Student: What surface does this 66-residue minibinder cover on the putative 4-hydroxy-4-methyl-2-oxoglutarate aldolase from Burkholderia multivorans?

The target sequence: MTFATTDLCDAHEDKLAAGTLRVLQPALRPYGGAARFAGPAATLKVFEDNTLVRAALEQDGGGRVLVVDGGASLRCALVGGNLGALAEKNGWAGIVVHGCVRDAAELRECKVGVLALATHPRKSDKRGAGERDVPVTVLGTRIAPGEWIYADDDGVLVSATSLT

The starting binder: GGRMTREEFIAKLREYAEEWKDVAPEVAEFYLSFAENPPDDLKEEDAPEFLREVLEIGRAILEGLQ

Folding the sequences together gives this model.
Amino acid sequence: MTFATTDLCDAHEDKLAAGTLRVLQPALRPYGGAARFAGPAATLKVFEDNTLVRAALEQDGGGRVLVVDGGASLRCALVGGNLGALAEKNGWAGIVVHGCVRDAAELRECKVGVLALATHPRKSDKRGAGERDVPVTVLGTRIAPGEWIYADDDGVLVSATSLT
Amino acid sequence: GGRMTREEFIAKLREYAEEWKDVAPEVAEFYLSFAENPPDDLKEEDAPEFLREVLEIGRAILEGLQ
Repeated sequence: MTFATTDLCDAHEDKLAAGTLRVLQPALRPYGGAARFAGPAATLKVFEDNTLVRAALEQDGGGRVLVVDGGASLRCALVGGNLGALAEKNGWAGIVVHGCVRDAAELRECKVGVLALATHPRKSDKRGAGERDVPVTVLGTRIAPGEWIYADDDGVLVSATSLT
Repeated sequence: GGRMTREEFIAKLREYAEEWKDVAPEVAEFYLSFAENPPDDLKEEDAPEFLREVLEIGRAILEGLQ
């Protein structure tokens, strides 16, 4: 393993004080098969519609983390087992969902990070709504496209620049 | 009743943020982030239940801080 979120916080107290390194509030739960993951963020802002989530995961991930701001909706799932498998196949390091996922057993078998607020058994709409490559807000923390995500069992960090 | 305008939804979040700002500023900040950028597609008929969901997430943040 090349990083620990605890070590990164200890090493970068100046960035924490300046706000260029932030810790997400502790309300995300792990559902994927990788407990440690990191990469630059690709961002989506959606609401109860996962068309753009699928479209993004169909692309080469290049080691990125897909940050899906689903508006914190707990009424449907934006990511299921098929999208977890797609993320693994296409080289995504992980998916961070400001909302729900489903197919928890299948997601656990995918060798990618998956973080979400909760599970929900119902699927989302597929109407093509949303925005990509815009700043999003997850648990009160703003995340811009290209900022770096570092996640492990102790938490999730967002950094304006690569720390590794 | 079972409907809440967008303005009422935002106002409620600001009320909750004020209530929590001194006790758990992280929870207040979460509520304010929603008030400043609420979902565009949220229907008035869905807003009361969605508000309850947002408040449940705020409680989860508080529990995770303990």

Tutor: Mostly loops, with a few strand residues, mixing hydrophobic and charged side chains. Every structure, and every verdict on whether binding rises, falls or holds, is computed rather than measured.

Student: What does F34I+L42F do to the binder?

Tutor: It is predicted to be damaging. Position 34 in helix 2 loses a ring and loop position 42 gains one, but neither this design nor the start is reliably placed on the target, so contacts offer no explanation.

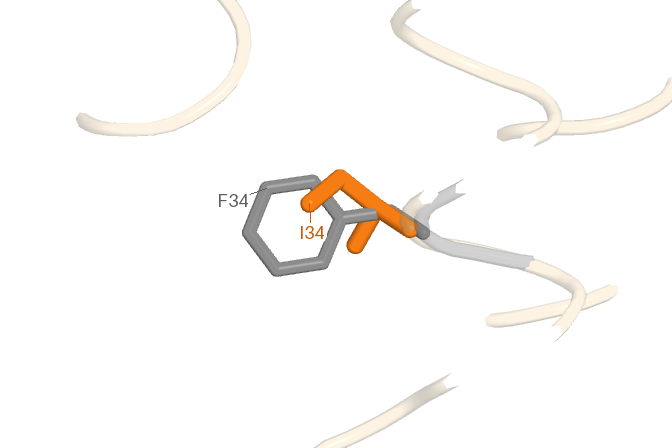
F34I, with the old binder overlaid on the new pose, the old side chain gray and the new orange; target residues, otherwise blue, are too distant to appear. Dashes in these pictures mark polar contacts in a single prediction; some don't hold up in repeat predictions, and the text doesn't count them.

Student: And F34E alone?

Tutor: That design is expected to be a weaker binder than the start. An acid replaces the ring, again without a dependable pose to interpret.

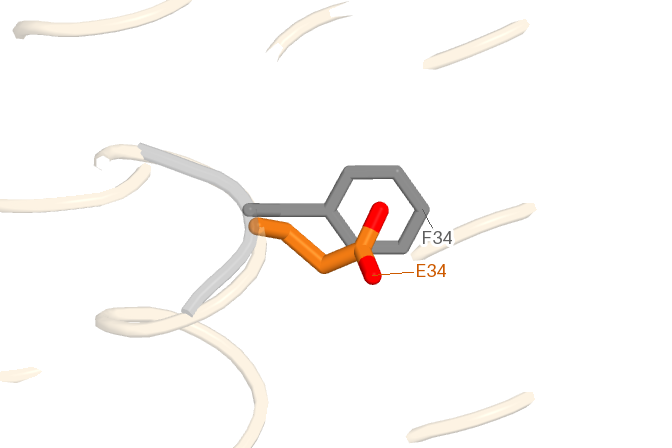
F34E, with the old binder overlaid on the new pose and no target residue near enough to draw.

Student: What about E53S+A60M, in helix 3?

Tutor: The pair is predicted to be advantageous, giving the new working design. A credible pose appears, with Ser53 against target Leu74 and Met60 against target Leu117. A smaller, uncharged residue and a longer hydrophobic one may suit those leucines, though their contributions cannot be separated.

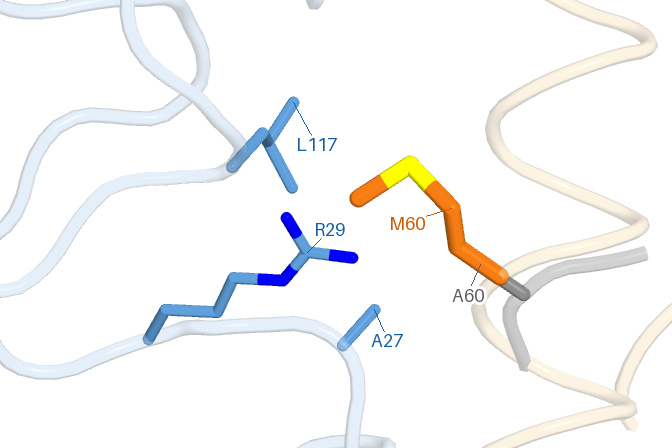
A60M beside target Ala27, Arg29 and Leu117.

Student: How does E26N+F50Y compare with that?

Tutor: It is predicted to bind far more weakly. Beforehand, Glu26 in helix 2 meets target Gln25, and Phe50 in helix 3 meets target Phe47 and Ser73; afterwards, the placement is uncertain. Tyrosine's hydroxyl may fit poorly, but either substitution could be responsible.

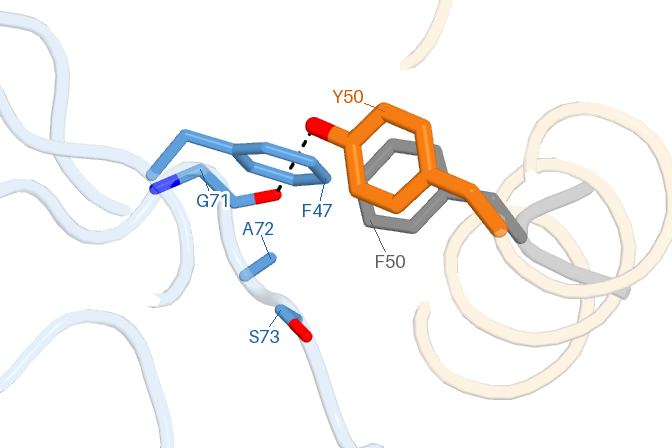
F50Y near target Phe47, Gly71, Ala72 and Ser73.

Student: And E26L+M60I?

Tutor: This is expected to be a weaker binder. The pose with Glu26 on target Gln25 and Met60 on target Leu117 becomes unreliable. Losing the acid or introducing a branched side chain at 60 might contribute.

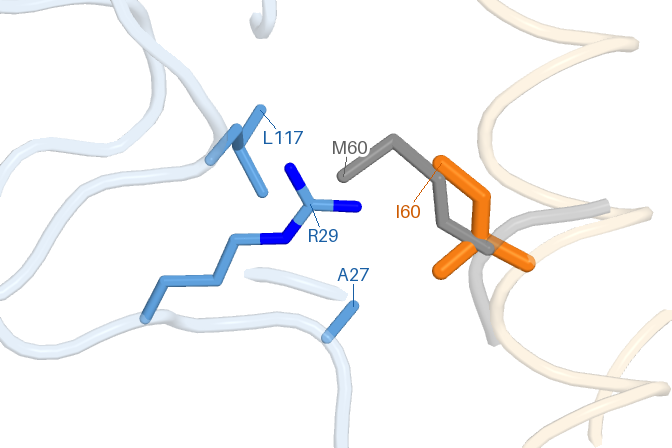
M60I beside target Ala27, Arg29 and Leu117.

Student: What happens with L42V+E49H?

Tutor: It is predicted to be tolerated, but is not kept. The smaller Val42 still reaches target Phe47, while His49 in helix 3 gives up glutamate's salt bridge to target Arg75, suggesting that this bridge is dispensable here.

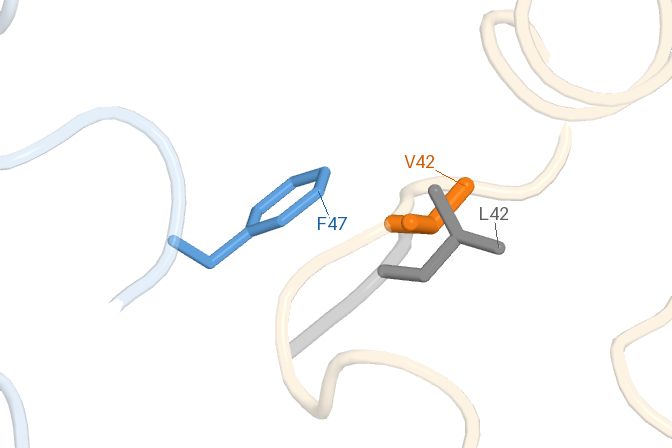
L42V next to target Phe47.

Student: And F50S+E56W?

Tutor: Predicted binding is about level. Ser50 loses the ring's contacts with target Phe47 and Ser73, while Trp56 in helix 3 stays on target Leu74. Tryptophan's broad surface, or a new salt bridge from binder Asp40 to target Lys45, may compensate.

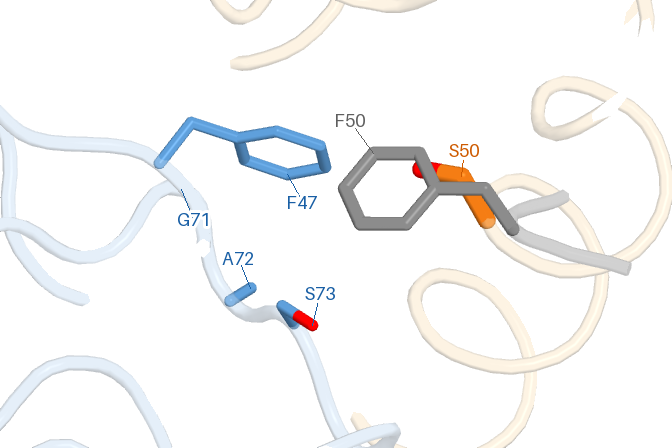
F50S near target Phe47, Gly71, Ala72 and Ser73.

Student: What does D41S do?

Tutor: It is predicted to be tolerated. In this loop, aspartate rests on target Phe47 and serine only grazes it, so the aspartate contact probably adds little.

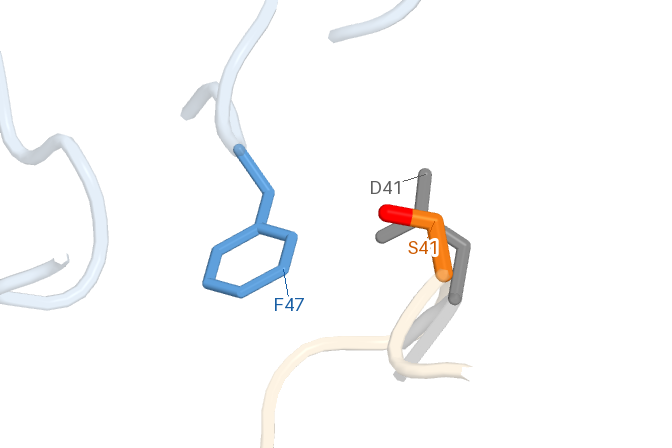
D41S next to target Phe47.

Student: And D46F, in helix 3?

Tutor: That substitution is predicted to be damaging. Phenylalanine lies against target Arg75 but cannot replace aspartate's salt bridge. Binder Glu49 also stops packing there, and binder Asp41 and Leu42 leave target Phe47, so the cost may reflect a wider loosening.

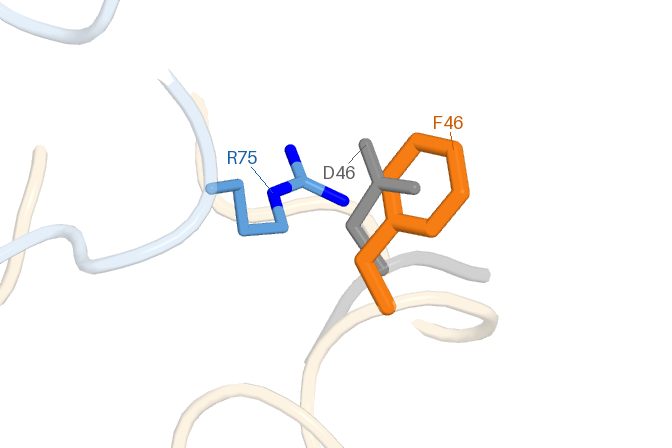
D46F beside target Arg75.

Student: How about F30S+I57V?

Tutor: The design is predicted to bind more weakly. Position 30 in helix 2 loses its packing against target Leu139. In helix 3, Ile57 sits against target Ala72, Leu74 and Leu117, whereas valine here only skims the surface. Lost hydrophobic contact seems to outweigh new hydrogen bonds from Ser53 to the target backbone.

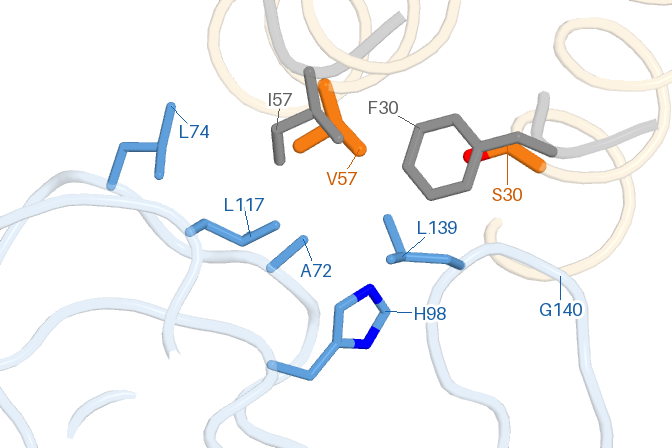
F30S+I57V among target Ala72, Leu74, Leu117 and Leu139.

Student: And I57V by itself?

Tutor: It is expected to be a far stronger binder, and becomes the working design. Valine, one carbon smaller, still contacts target Leu74 and Leu117, and binder Phe30 now reaches target Ala72, although binder Met60 leaves target Leu117. Less bulk may let the helices settle better. This also implicates F30S in the previous result.

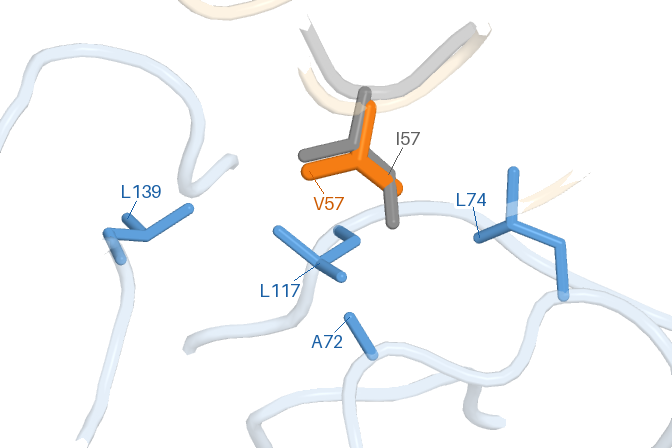
I57V among target Ala72, Leu74, Leu117 and Leu139.

Student: What does F34E+D41Q do from there?

Tutor: The design is predicted to bind far more tightly, and both substitutions carry forward. Glu34 only brushes target Gly71 and Ala72, where phenylalanine packs, but the longer, neutral Gln41 lies against target Phe47 and Ala129. Binder Ser53 gains hydrogen bonds to the backbone of target Ala72 and Leu74, perhaps through closer seating. F34E alone is predicted to harm the start, so context or its partner seems to matter.

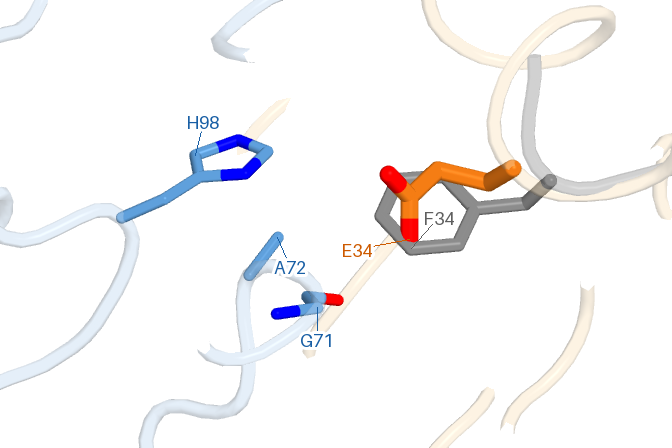
F34E near target Gly71, Ala72 and His98.

Student: And E34F+N37F?

Tutor: The pair is predicted to be severely damaging. Phe34 returns to target Gly71, and loop residue 37 trades a faint touch on target Lys45 for packing against target Arg142. The added contacts do not explain the loss, though two rings may hinder seating.

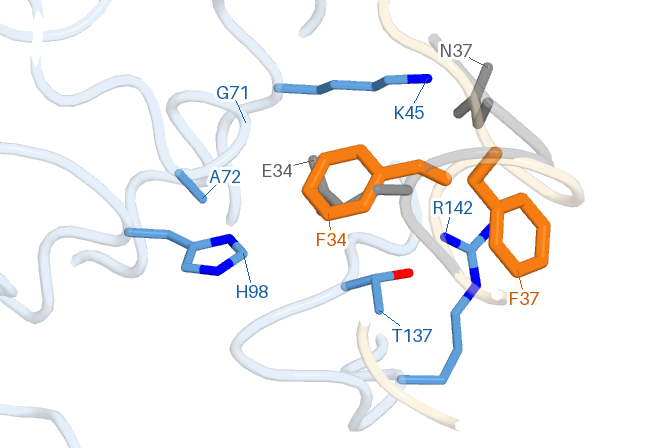
E34F+N37F with target Lys45, Gly71, Ala72 and Arg142.

Student: What about Q41E+G64A?

Tutor: Little change in binding is expected. Glu41 exchanges packing against target Phe47 and Ala129 for a salt bridge to target Arg127, and Ala64 in helix 3 brings a methyl group to target Pro26. Gains and losses may cancel.

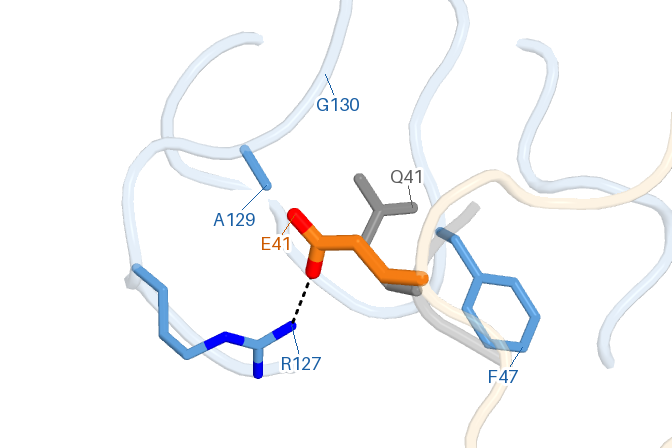
Q41E near target Phe47, Arg127 and Ala129.

Student: And N37Y+Q41E?

Tutor: It is predicted to be tolerated. Tyr37 reaches target Arg142, while Glu41 keeps target Ala129 but loses target Phe47. A ring can evidently fit at 37, casting suspicion on Phe34 in the double-phenylalanine design.

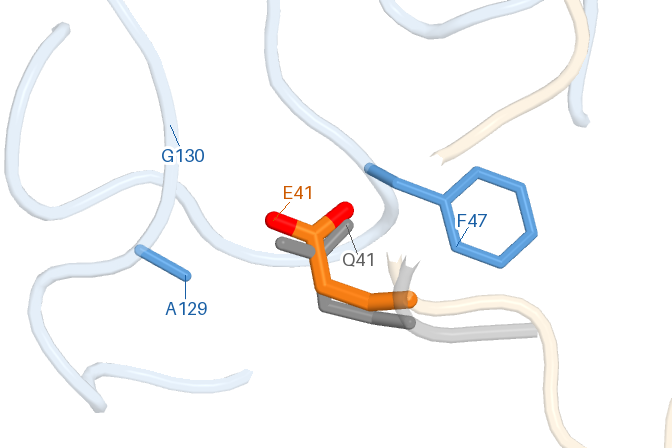
Q41E near target Phe47, Ala129 and Gly130.

Student: How does E34I+D46F fare?

Tutor: It is predicted to bind about as tightly as the working design. Ile34 settles against target Gly71, and Phe46 contacts target Arg75 without the salt bridge. Unlike with D46F earlier, the other contacts survive, which may explain the difference.

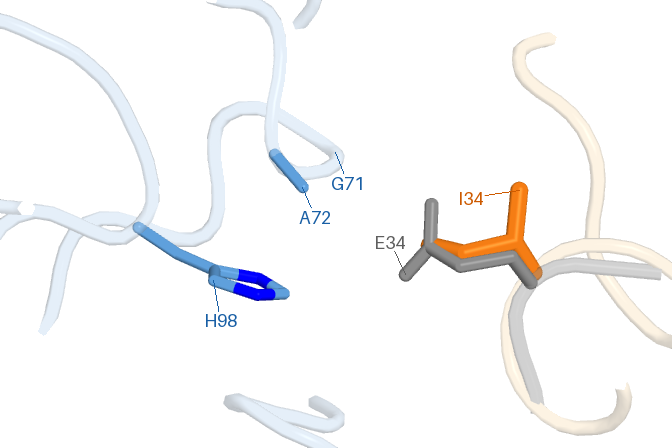
E34I near target Gly71, Ala72 and His98.

Student: And E26H+Q41M?

Tutor: A weaker binder is expected. His26 adds a hydrogen bond to target Gln25, but Met41 leaves target Ala129 and scarcely reaches target Phe47. Binder Asp40 also approaches target Glu131, a like charge. No single cause is isolated.

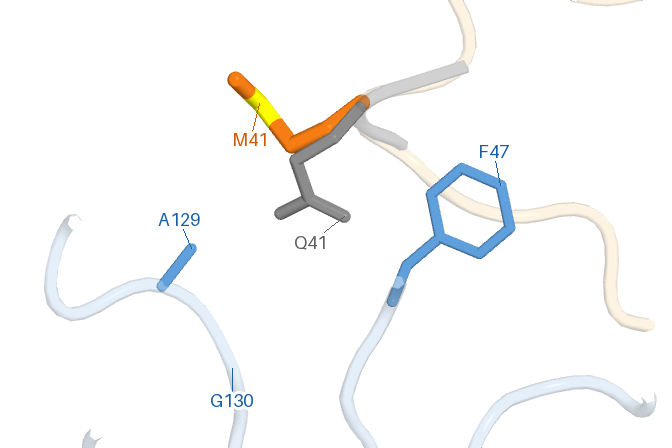
Q41M near target Phe47, Ala129 and Gly130.

Student: What happens with E26N+V57H?

Tutor: It is predicted to bind far more weakly, with no trustworthy pose. Histidine is probably too large and polar for valine's place among target Ala72, Leu74 and Leu117. However, E26N, facing target Gln25, also features in an earlier large loss.

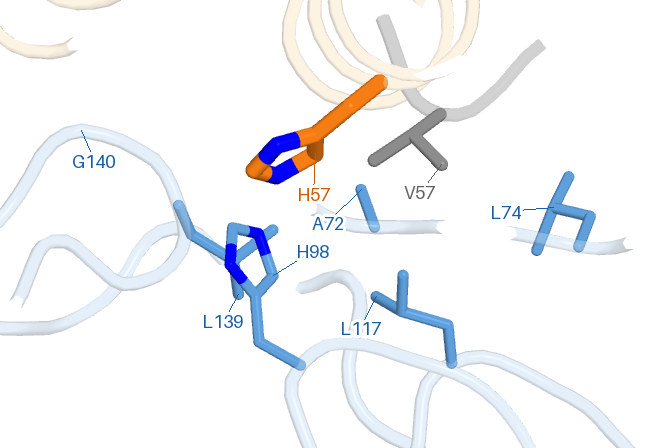
V57H among target Ala72, Leu74, Leu117 and Leu139.

Student: And Q41S+S53D?

Tutor: The pair is predicted to be tolerated, without gain. Ser41 surrenders most of glutamine's packing, and Asp53 keeps the hydrogen bond to target Leu74's backbone but loses the one to target Ala72. Binder Met60 now meets target Ala27 and Leu117, possibly compensating.

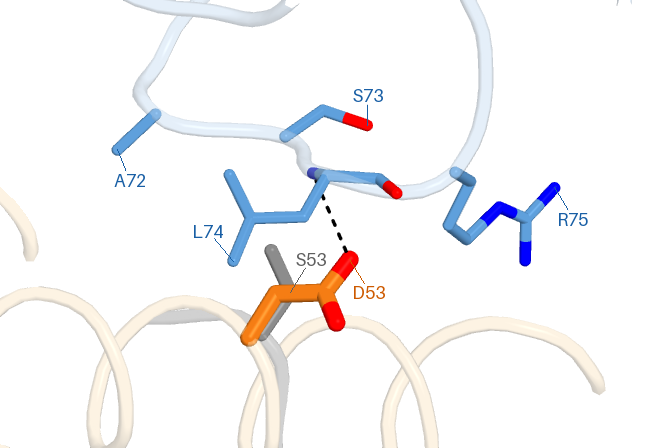
S53D beside target Ala72, Ser73, Leu74 and Arg75.

Student: Which design is best overall?

Tutor: The working design, F34E+D41Q+E53S+I57V+A60M, which is predicted to bind far more tightly than the start.

Its sequence: GGRMTREEFIAKLREYAEEWKDVAPEVAEFYLSEAENPPDQLKEEDAPEFLRSVLEVGRMILEGLQ

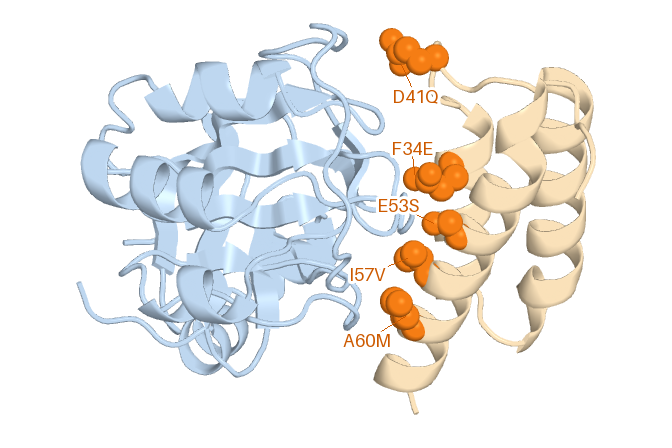
The final complex, with the target pale blue, the binder pale orange and side chains differing from the start as orange spheres.

Student: What does this target want from a binder?

Tutor: The predictions favor closely fitted hydrophobic contact with target Ala72, Leu74, Leu117 and Leu139, supplied by binder Phe30 and, most clearly, valine rather than isoleucine at 57. Alongside, they favor a small residue at 53 that hydrogen-bonds to the target backbone.

Binder Gln41, Leu42 and Phe50 cover target Phe47, and binder Asp46 and Glu49 pair with target Arg75, though each is replaceable in some combination. Binder Glu26 looks worth keeping, since every design changing it has weaker predicted binding, albeit always with a second substitution.

The predictions disfavor serine at 30, tyrosine at 50, histidine at 57 and restoring phenylalanine at 34, each warning inferred from paired substitutions.